# A minibinder for a flea NPC2-like protein

Strands and loops rich in valine, leucine and proline offer a binder few polar side chains to hold. Recognition must come largely from fitting nonpolar surfaces together and finding partners for exposed backbone groups. This was the problem posed by a site on NPC intracellular cholesterol transporter 2 homolog a-like, from the cat flea Ctenocephalides felis. All structures and effects on binding described here came from a predictive model, and none from a laboratory test.

Target sequence: MRLFVVFSYYCALGSSSYKSLQNVSDRNTPLPDSVEVAGCDRLPCSLKRGTDSLTEVKLTLPSDTATLAPYVKAKVGGLTVPYPLPPHLNNACDHLNDGAQCPLKKGDQVTYNLKVPVLQSYPSINLDLMVSLVDDSNESVVCFKIPCKVV

Starting binder, 91 residues: NPEEEKLKLIRKEVLFVFHLGKKFIEQNVDLSDEDFLKKFGFEYDGPDEEKEKVINAIKEQRKKFLKKLKNPRKRKLLKLMMNFMIKKIRQ

Backbone model:
């Protein structure tokens, strides 16, 4: 058993725009329909310091969904820690394409625009960005991981 | 030297973690190292033989961050720069 402090249902694996992503560990975690990282055509995706990393996540809601929250973690070496998002980015309902708004219905197909700030102060490092979207029932509706490097 | 390169990598990884957790570190300056490690909420699933090196790197980096936050020279220098700017404006 590893030294994980479990935060319930979070794990992350998924697809990139170049079709070479893996879903992580939790066999029951739903995969997104697609994941496209802006400017990334080959893993690991480059996260440029002083910019925001932009990712389009297409998903189909498995249930009626009143709220939707992103949870991002960074895995660096053997360590996994929260990657906090600023308050204006911590509500996925505010970042859906094509006028989609919560509440959403089971079977709705939506595009979530994930924005992850990459601060100028970050050292150059390899990491996995682990992303989960969690609904009002505290269930992960999508979970994926992106191999990245800070540049 | 593979051992030296591994330690450098571990320290860089821990440094990145502290940048992510900067707000938490600043809000918890009075915790003991043991209480800090418990409350920080990191998860470790790397090799068992490297775990102690990682824990020690975390403790070392915490000392560095806390020292920088409590550095009176930086605060005094900033105050002096502000006073200089005010004096220059008034002239």
């Amino acid at each position: 058993m590893r030294l994980f402090v479990v935060f319930s249902y979070y794990c992350a694996l998924g697809s990139s725009s170049y079709k070479s992503l893996q879903n992580v560990s939790d066999r029951n975690t739903p995969l997104p329909d697609s994941v496209e990282v802006a400017g990334c055509d080959r893993l690991p995706c480059s996260l440029k310091r002083g910019t925001d990393s932009l990712t389009e996540v297409k998903l189909t809601l498995p249930s009626d969904t009143a709220t939707l929250a992103p949870y991002v973690k960074a895995k660096v070496g053997g360590l996994t820690v929260p990657y906090p998002l600023p308050p204006h980015l911590n509500n996925a309902c505010d970042h859906l394409n094509d006028g989609a708004q919560c509440p959403l219905k089971k079977g709705d197909q939506v595009t979530y625009n994930l924005k992850v700030p990459v601060l100028q102060s970050y050292p150059s490092i390899n990491l996995d960005l682990m992303v989960s979207l969690v609904d009002d029932s505290n269930e992960s509706v999508v979970c994926f991981k992106i191999p990245c490097k800070v540049v | 030297n593979p051992e030296e390169e591994k330690l450098k990598l571990i320290r860089k990884e821990v440094l990145f973690v502290f940048h992510l957790g900067k707000k938490f570190i600043e809000q918890n300056v009075d915790l003991s190292d043991e209480d800090f490690l418990k409350k920080f909420g990191f998860e470790y699933d790397g090799p068992d033989e490297e775990k102690e090196k990682v824990i020690n790197a975390i403790k070392e980096q915490r000392k560095k961050f806390l020292k920088k936050l409590k550095n009176p020279r930086k605060r005094k220098l900033l105050k002096l720069m502000m006073n200089f700017m005010i004096k220059k404006i008034r002239q």

The binder's first helix lay against target V76, V81, Y83 and the stretch from S121 to L127. A binder loop, F42 to D45, ran alongside target G78 to T80. Every swap below was made in the binder, on the best design so far.

## Trial 1. K12W/E13Y

In the first helix, K12 hydrogen-bonded to the backbone of target S124 and rested on I125, while E13 lay against target V76 and I125. Compared with the starting design, the variant was predicted to bind far more weakly.

The binder shifted. W12 met target P123 and I125 without the hydrogen bond, and Y13 only grazed target L79. Two bulky rings may have fitted poorly where flexible chains had been.

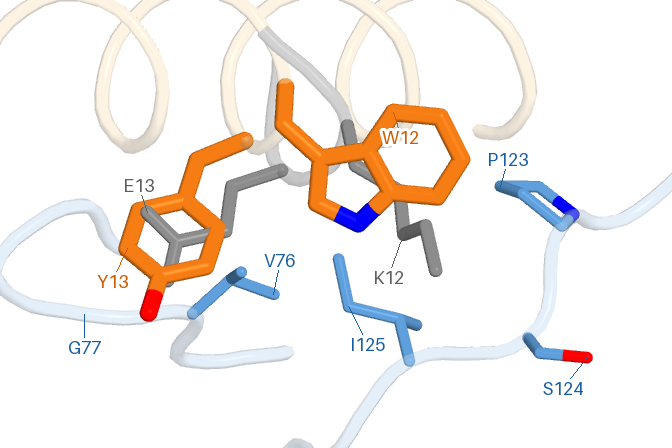
K12W/E13Y near target V76, P123, S124 and I125, with old side chains gray, new ones orange and target residues blue. These views use one predicted model apiece and draw its polar contacts as dashes; the text follows the consensus of the predictions, so the two can differ.

## Trial 2. K12W/Y44I

The same swap at K12 was paired with one at Y44, a loop residue covering target G78 and L79. Predicted affinity stood far below that of the starting design.

The binder moved again, W12 found no lasting contact, and I44 hardly reached the tyrosine's former partners. Both swaps gave up contacts, so either could have been responsible.

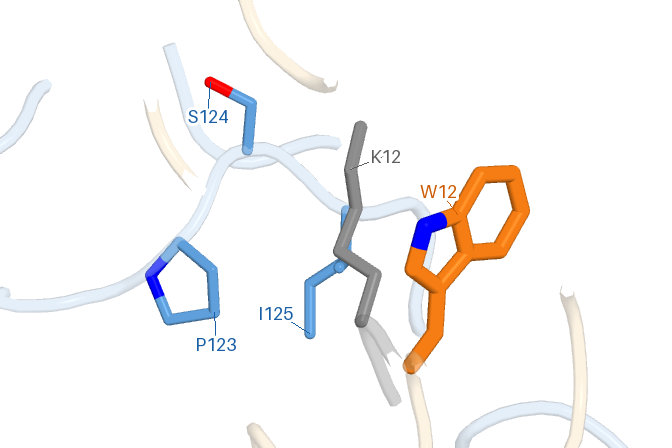
K12W beside target P123, S124 and I125.

## Trial 3. E13K/I58V

E13 touched target V76 and I125, and I58, in the third helix, just brushed target L79. Per the model, the pair probably lowered affinity sharply.

K13 kept only V76, and both V58 and binder V54 lost touch with L79. The charge reversal or thinner packing around that leucine could account for the drop.

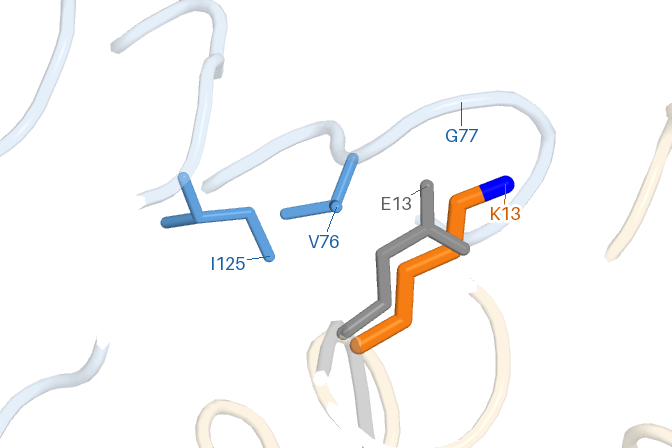
E13K with target V76, G77 and I125.

## Trial 4. K12R/D45Y

K12 bonded to the backbone of target S124. Loop residue D45 formed a salt bridge with target K75 and a backbone hydrogen bond with G78. Predicted binding was essentially unchanged, and the starting design was retained.

R12, also long and cationic, reproduced the lysine's contacts. Y45 gave up the salt bridge but kept the backbone bond, suggesting that the main chain mattered more here than the charge.

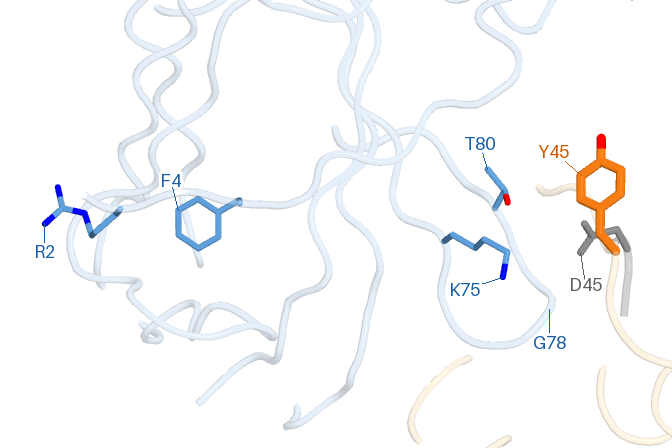
D45Y near target K75, G78 and T80.

## Trial 5. G41E/E43I

In the loop, G41 skimmed target T80, while E43 paired with target K73 and bonded to T80 backbone to backbone. Against the starting design, the variant was expected to bind much more weakly.

The binder settled differently. I43 lay on target Y71 and P82, with both polar links gone, and E41 had no steady partner. The nonpolar side chain may have drawn the loop out of register.

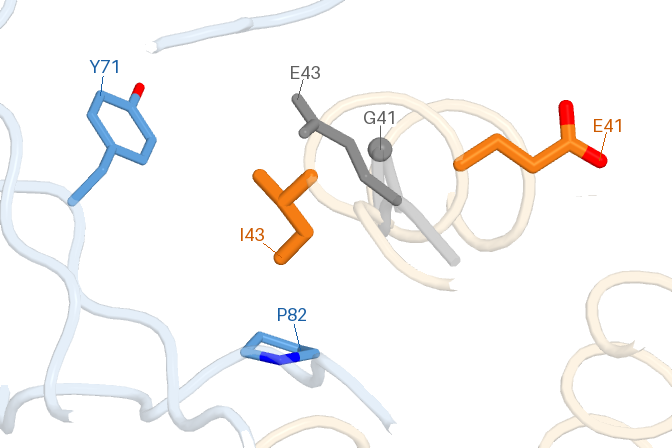
G41E/E43I near target Y71 and P82, with the old binder superposed on the new pose.

## Trial 6. K22L/G46A

K22, in the first helix, had no lasting target contact, and loop residue G46 lightly touched target G78. Computed affinity rose above that of the starting design, making this the best design so far.

Neither new side chain engaged the target. Elsewhere, binder F16 gained target Y83, binder K23 reached target P84, and binder F24 reached target P82, although a few other contacts lapsed. The effect was presumably indirect, perhaps because alanine restricted the loop or leucine steadied the helix.

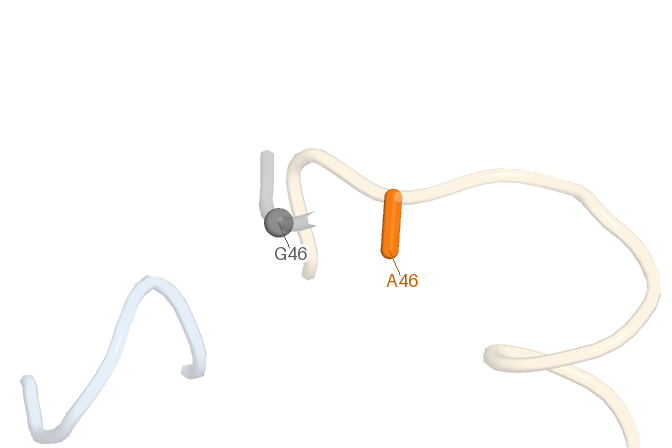
G46A, with the old binder superposed on the new pose and no target residue near enough to draw.

## Trial 7. E13K/L20I

E13 now rested on target V76, and L20, two helical turns along, on target V81 and Y83. According to the model, these swaps probably cost a great deal of affinity.

K13 touched target V76 and L79, while I20 traded V81 for target P84 and Y122. The binder slid, losing the new contacts of its K23 and F24 and the bond from its H19 to target S121. Lysine at 13 had now accompanied two large predicted losses, but isoleucine's branching close to the backbone could also have disturbed the helix.

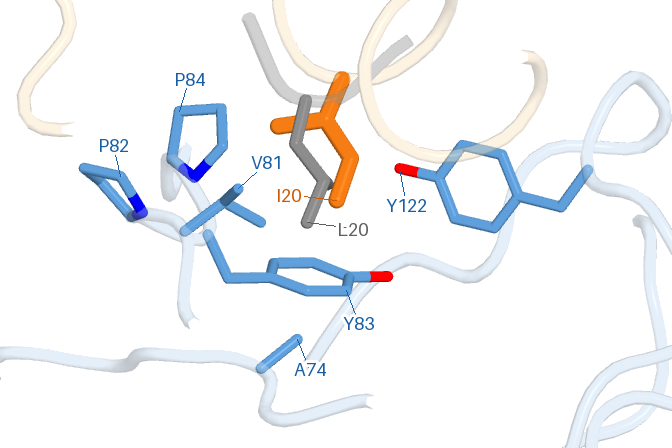
L20I among target V81, Y83, P84 and Y122.

## Trial 8. P2K/G41E

Neither P2, at the start of the first helix, nor loop residue G41 held a steady target contact. Modelled binding improved, and both swaps were carried forward.

K2 stayed off the target, whereas E41 formed a salt bridge with target K73. That charge pair was a plausible contributor, though it was not tested apart from P2K. The result also cast suspicion on E43I in trial 5.

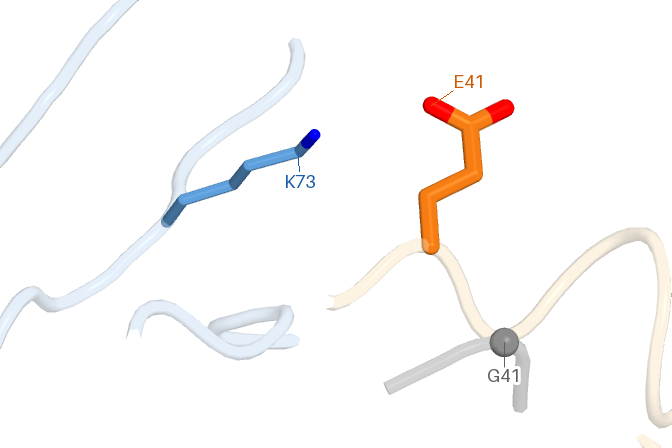
G41E beside target K73.

## Trial 9. D35E/E41G

D35 sat in the second helix without touching the target, and E41 paired with target K73. Relative to the best design so far, the variant was predicted to bind far less tightly.

E35 made no contact and G41 scarcely met K73, which paired with binder E43 instead. Binder F16, V17 and L20 each lost a hydrophobic contact, though L20 gained another. This rearrangement may have contributed, but neither swap could be singled out.

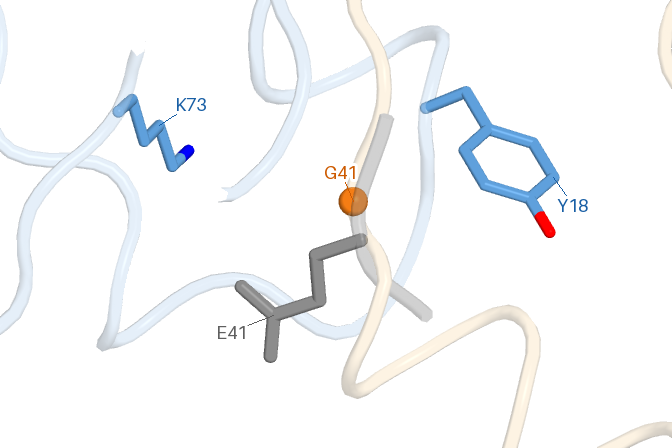
E41G near target Y18 and K73.

## Trial 10. E13Q/H19Q

E13 lay on target V76. H19, also in the first helix, bonded to the backbone of target S121 and leaned on S121 and Y122. Expected affinity stood about level with the best design so far, and the swaps were not kept.

Q13 preserved the V76 contact, so a negative charge seemed unnecessary there. Q19 kept the histidine's contacts and added a hydrogen bond to S121, its amide apparently serving as well as the ring.

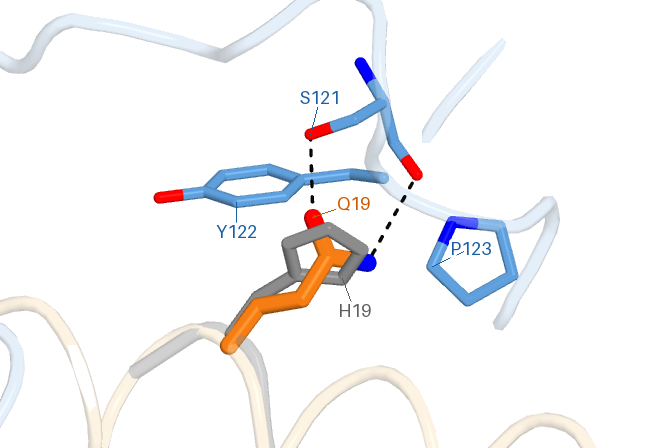
H19Q with target S121, Y122 and P123.

## Trial 11. L15E

L15, in the first helix, rested against target P123. Per the model, this single swap probably boosted affinity, and the variant became the best design so far.

E15 still lay on the proline, and binder L20 regained target Y122, while binder F16 lost target A74 and Y83. The contacts offered no clear explanation. Glutamate may suit a partly exposed position, with its methylenes against the ring and its charge in water.

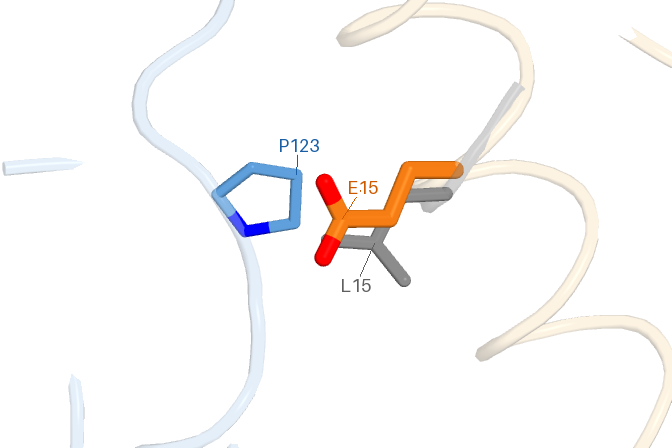
L15E against target P123.

## Trial 12. K23S

K23 reached from the first helix to target P84 and L119. Predicted binding was about the same, and lysine was retained.

The shorter S23 touched only P84, suggesting that the reach to L119 contributed little.

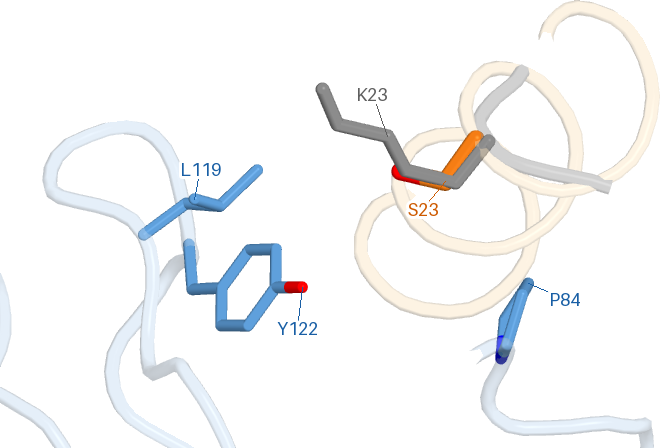
K23S near target P84, L119 and Y122.

## Trial 13. E41G/K63E

E41 lay against target K73 in a salt bridge, while K63, in the third helix, had no target partner. The variant and the best design so far were computed to bind about equally, so nothing was carried forward.

Neither new residue held a contact. The bridge was apparently dispensable here, unless K63E compensated, and its loss alone was therefore a doubtful explanation for trial 9.

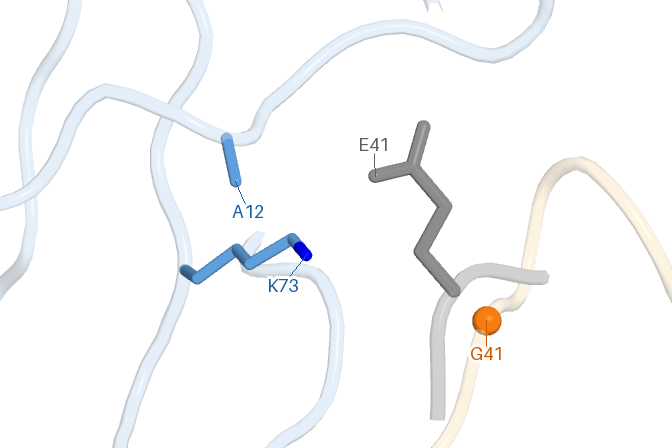
E41G near target A12 and K73.

## Trial 14. K12W/F16D

K12 rested on target I125, and F16 sat at the heart of the interface among target V76, Y122, P123, I125 and L127. Modelled affinity fell far below that of the best design so far.

The binder shifted, W12 made no steady contact, and D16 retained only I125. A carboxylate is costly to bury among nonpolar groups, although K12W had also accompanied large predicted losses without it.

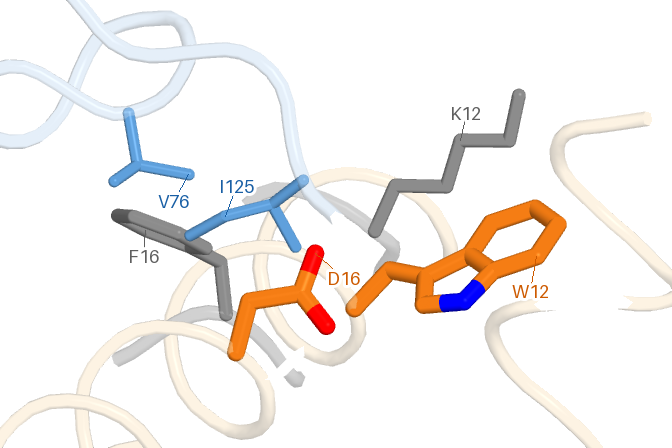
K12W/F16D near target V76 and I125, with the old binder superposed on the new pose.

## Trial 15. F16M/E41S

F16 filled that same hydrophobic cluster, and E41 paired with target K73. In the model, these swaps probably reduced affinity greatly.

M16 kept most of the ring's partners but missed target L127, and S41 only brushed target G14 and Y18. The binder moved, and its V17 left target L79 and V81. Since trial 13 had tolerated losing the bridge, replacing the rigid ring with a flexible chain was the likelier cause.

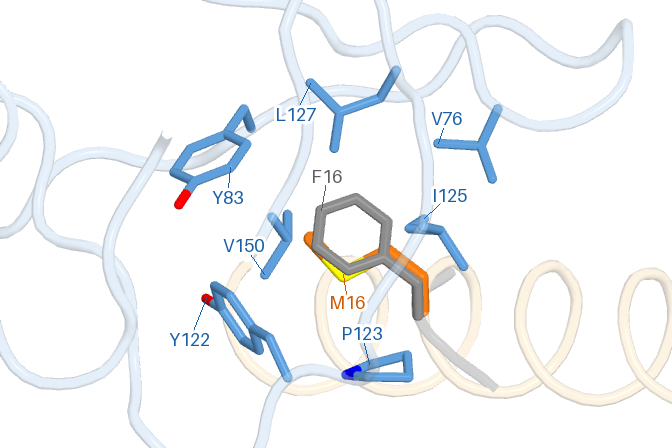
F16M among target V76, Y122, P123, I125 and L127.

## Trial 16. H19Q/E41H

H19 engaged target S121 and Y122, and E41 engaged target K73. Computed binding was effectively unchanged, and neither swap was adopted.

Q19 again preserved the histidine's contacts. H41 merely skimmed target K73 and T80 to P82, further evidence that the salt bridge was optional.

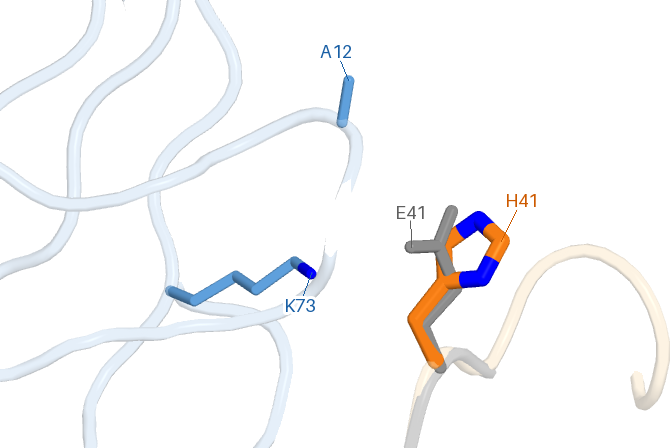
E41H near target A12 and K73.

## Trial 17. E43T/I89E

E43 shared a backbone hydrogen bond with target T80, and I89, in the fourth helix, grazed target L79. Against the best design so far, the variant was predicted to bind more weakly.

T43 kept the backbone bond and added another to T80. However, E89 left L79, and binder L20 lost target V81 and Y122. Poorer hydrophobic packing may have outweighed the extra bond.

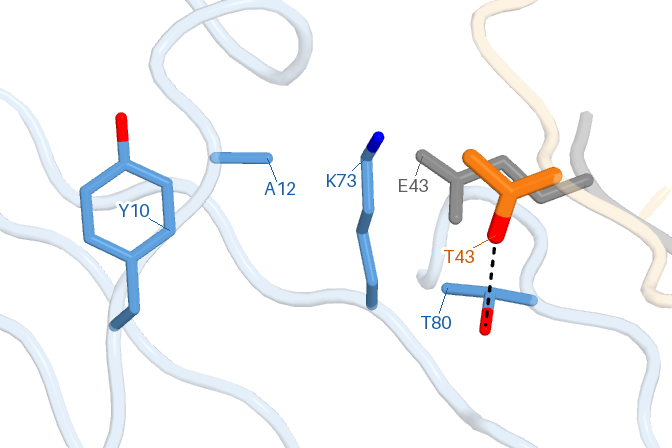
E43T near target K73 and T80.

## What the target asks of a binder

The best design overall came from trial 11 and carried P2K/L15E/K22L/G41E/G46A. It had a confidently modelled interface and was predicted to bind far better than the starting design.

Final sequence: NKEEEKLKLIRKEVEFVFHLGLKFIEQNVDLSDEDFLKKFEFEYDAPDEEKEKVINAIKEQRKKFLKKLKNPRKRKLLKLMMNFMIKKIRQ

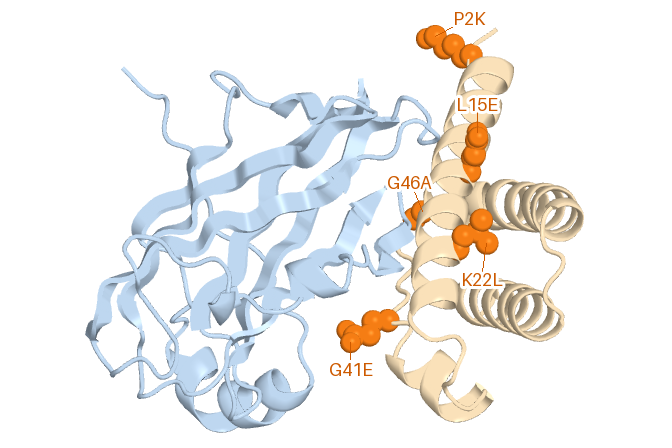
The final complex, with the target pale blue, the binder pale orange and side chains that differ from the start as orange spheres.

The predictions favored a hydrophobic helix face built around binder F16, with binder V17, L20 and F24 covering target L79 to P84. In the binder's loop, they favored keeping the aromatic F42 and Y44 against target L79, and the backbone bonds from positions 43 and 45 to target T80 and G78.

Around that core, the model preferred polar binder side chains: lysine or arginine at 12, glutamate or glutamine at 13, glutamate at 15, and histidine or glutamine at 19. The salt bridges from binder positions 41 and 45 appeared optional. Leucine at 22 with alanine at 46 helped in the predictions without touching the target.

The predictions argued against tryptophan at 12, lysine or tyrosine at 13, aspartate or methionine at 16, and isoleucine at 20, 43 or 44. Each was tried only alongside another swap, so these cautions remain inferences. Most coincided with a displaced binder, suggesting that a side chain at this site should first preserve the register of helix and loop.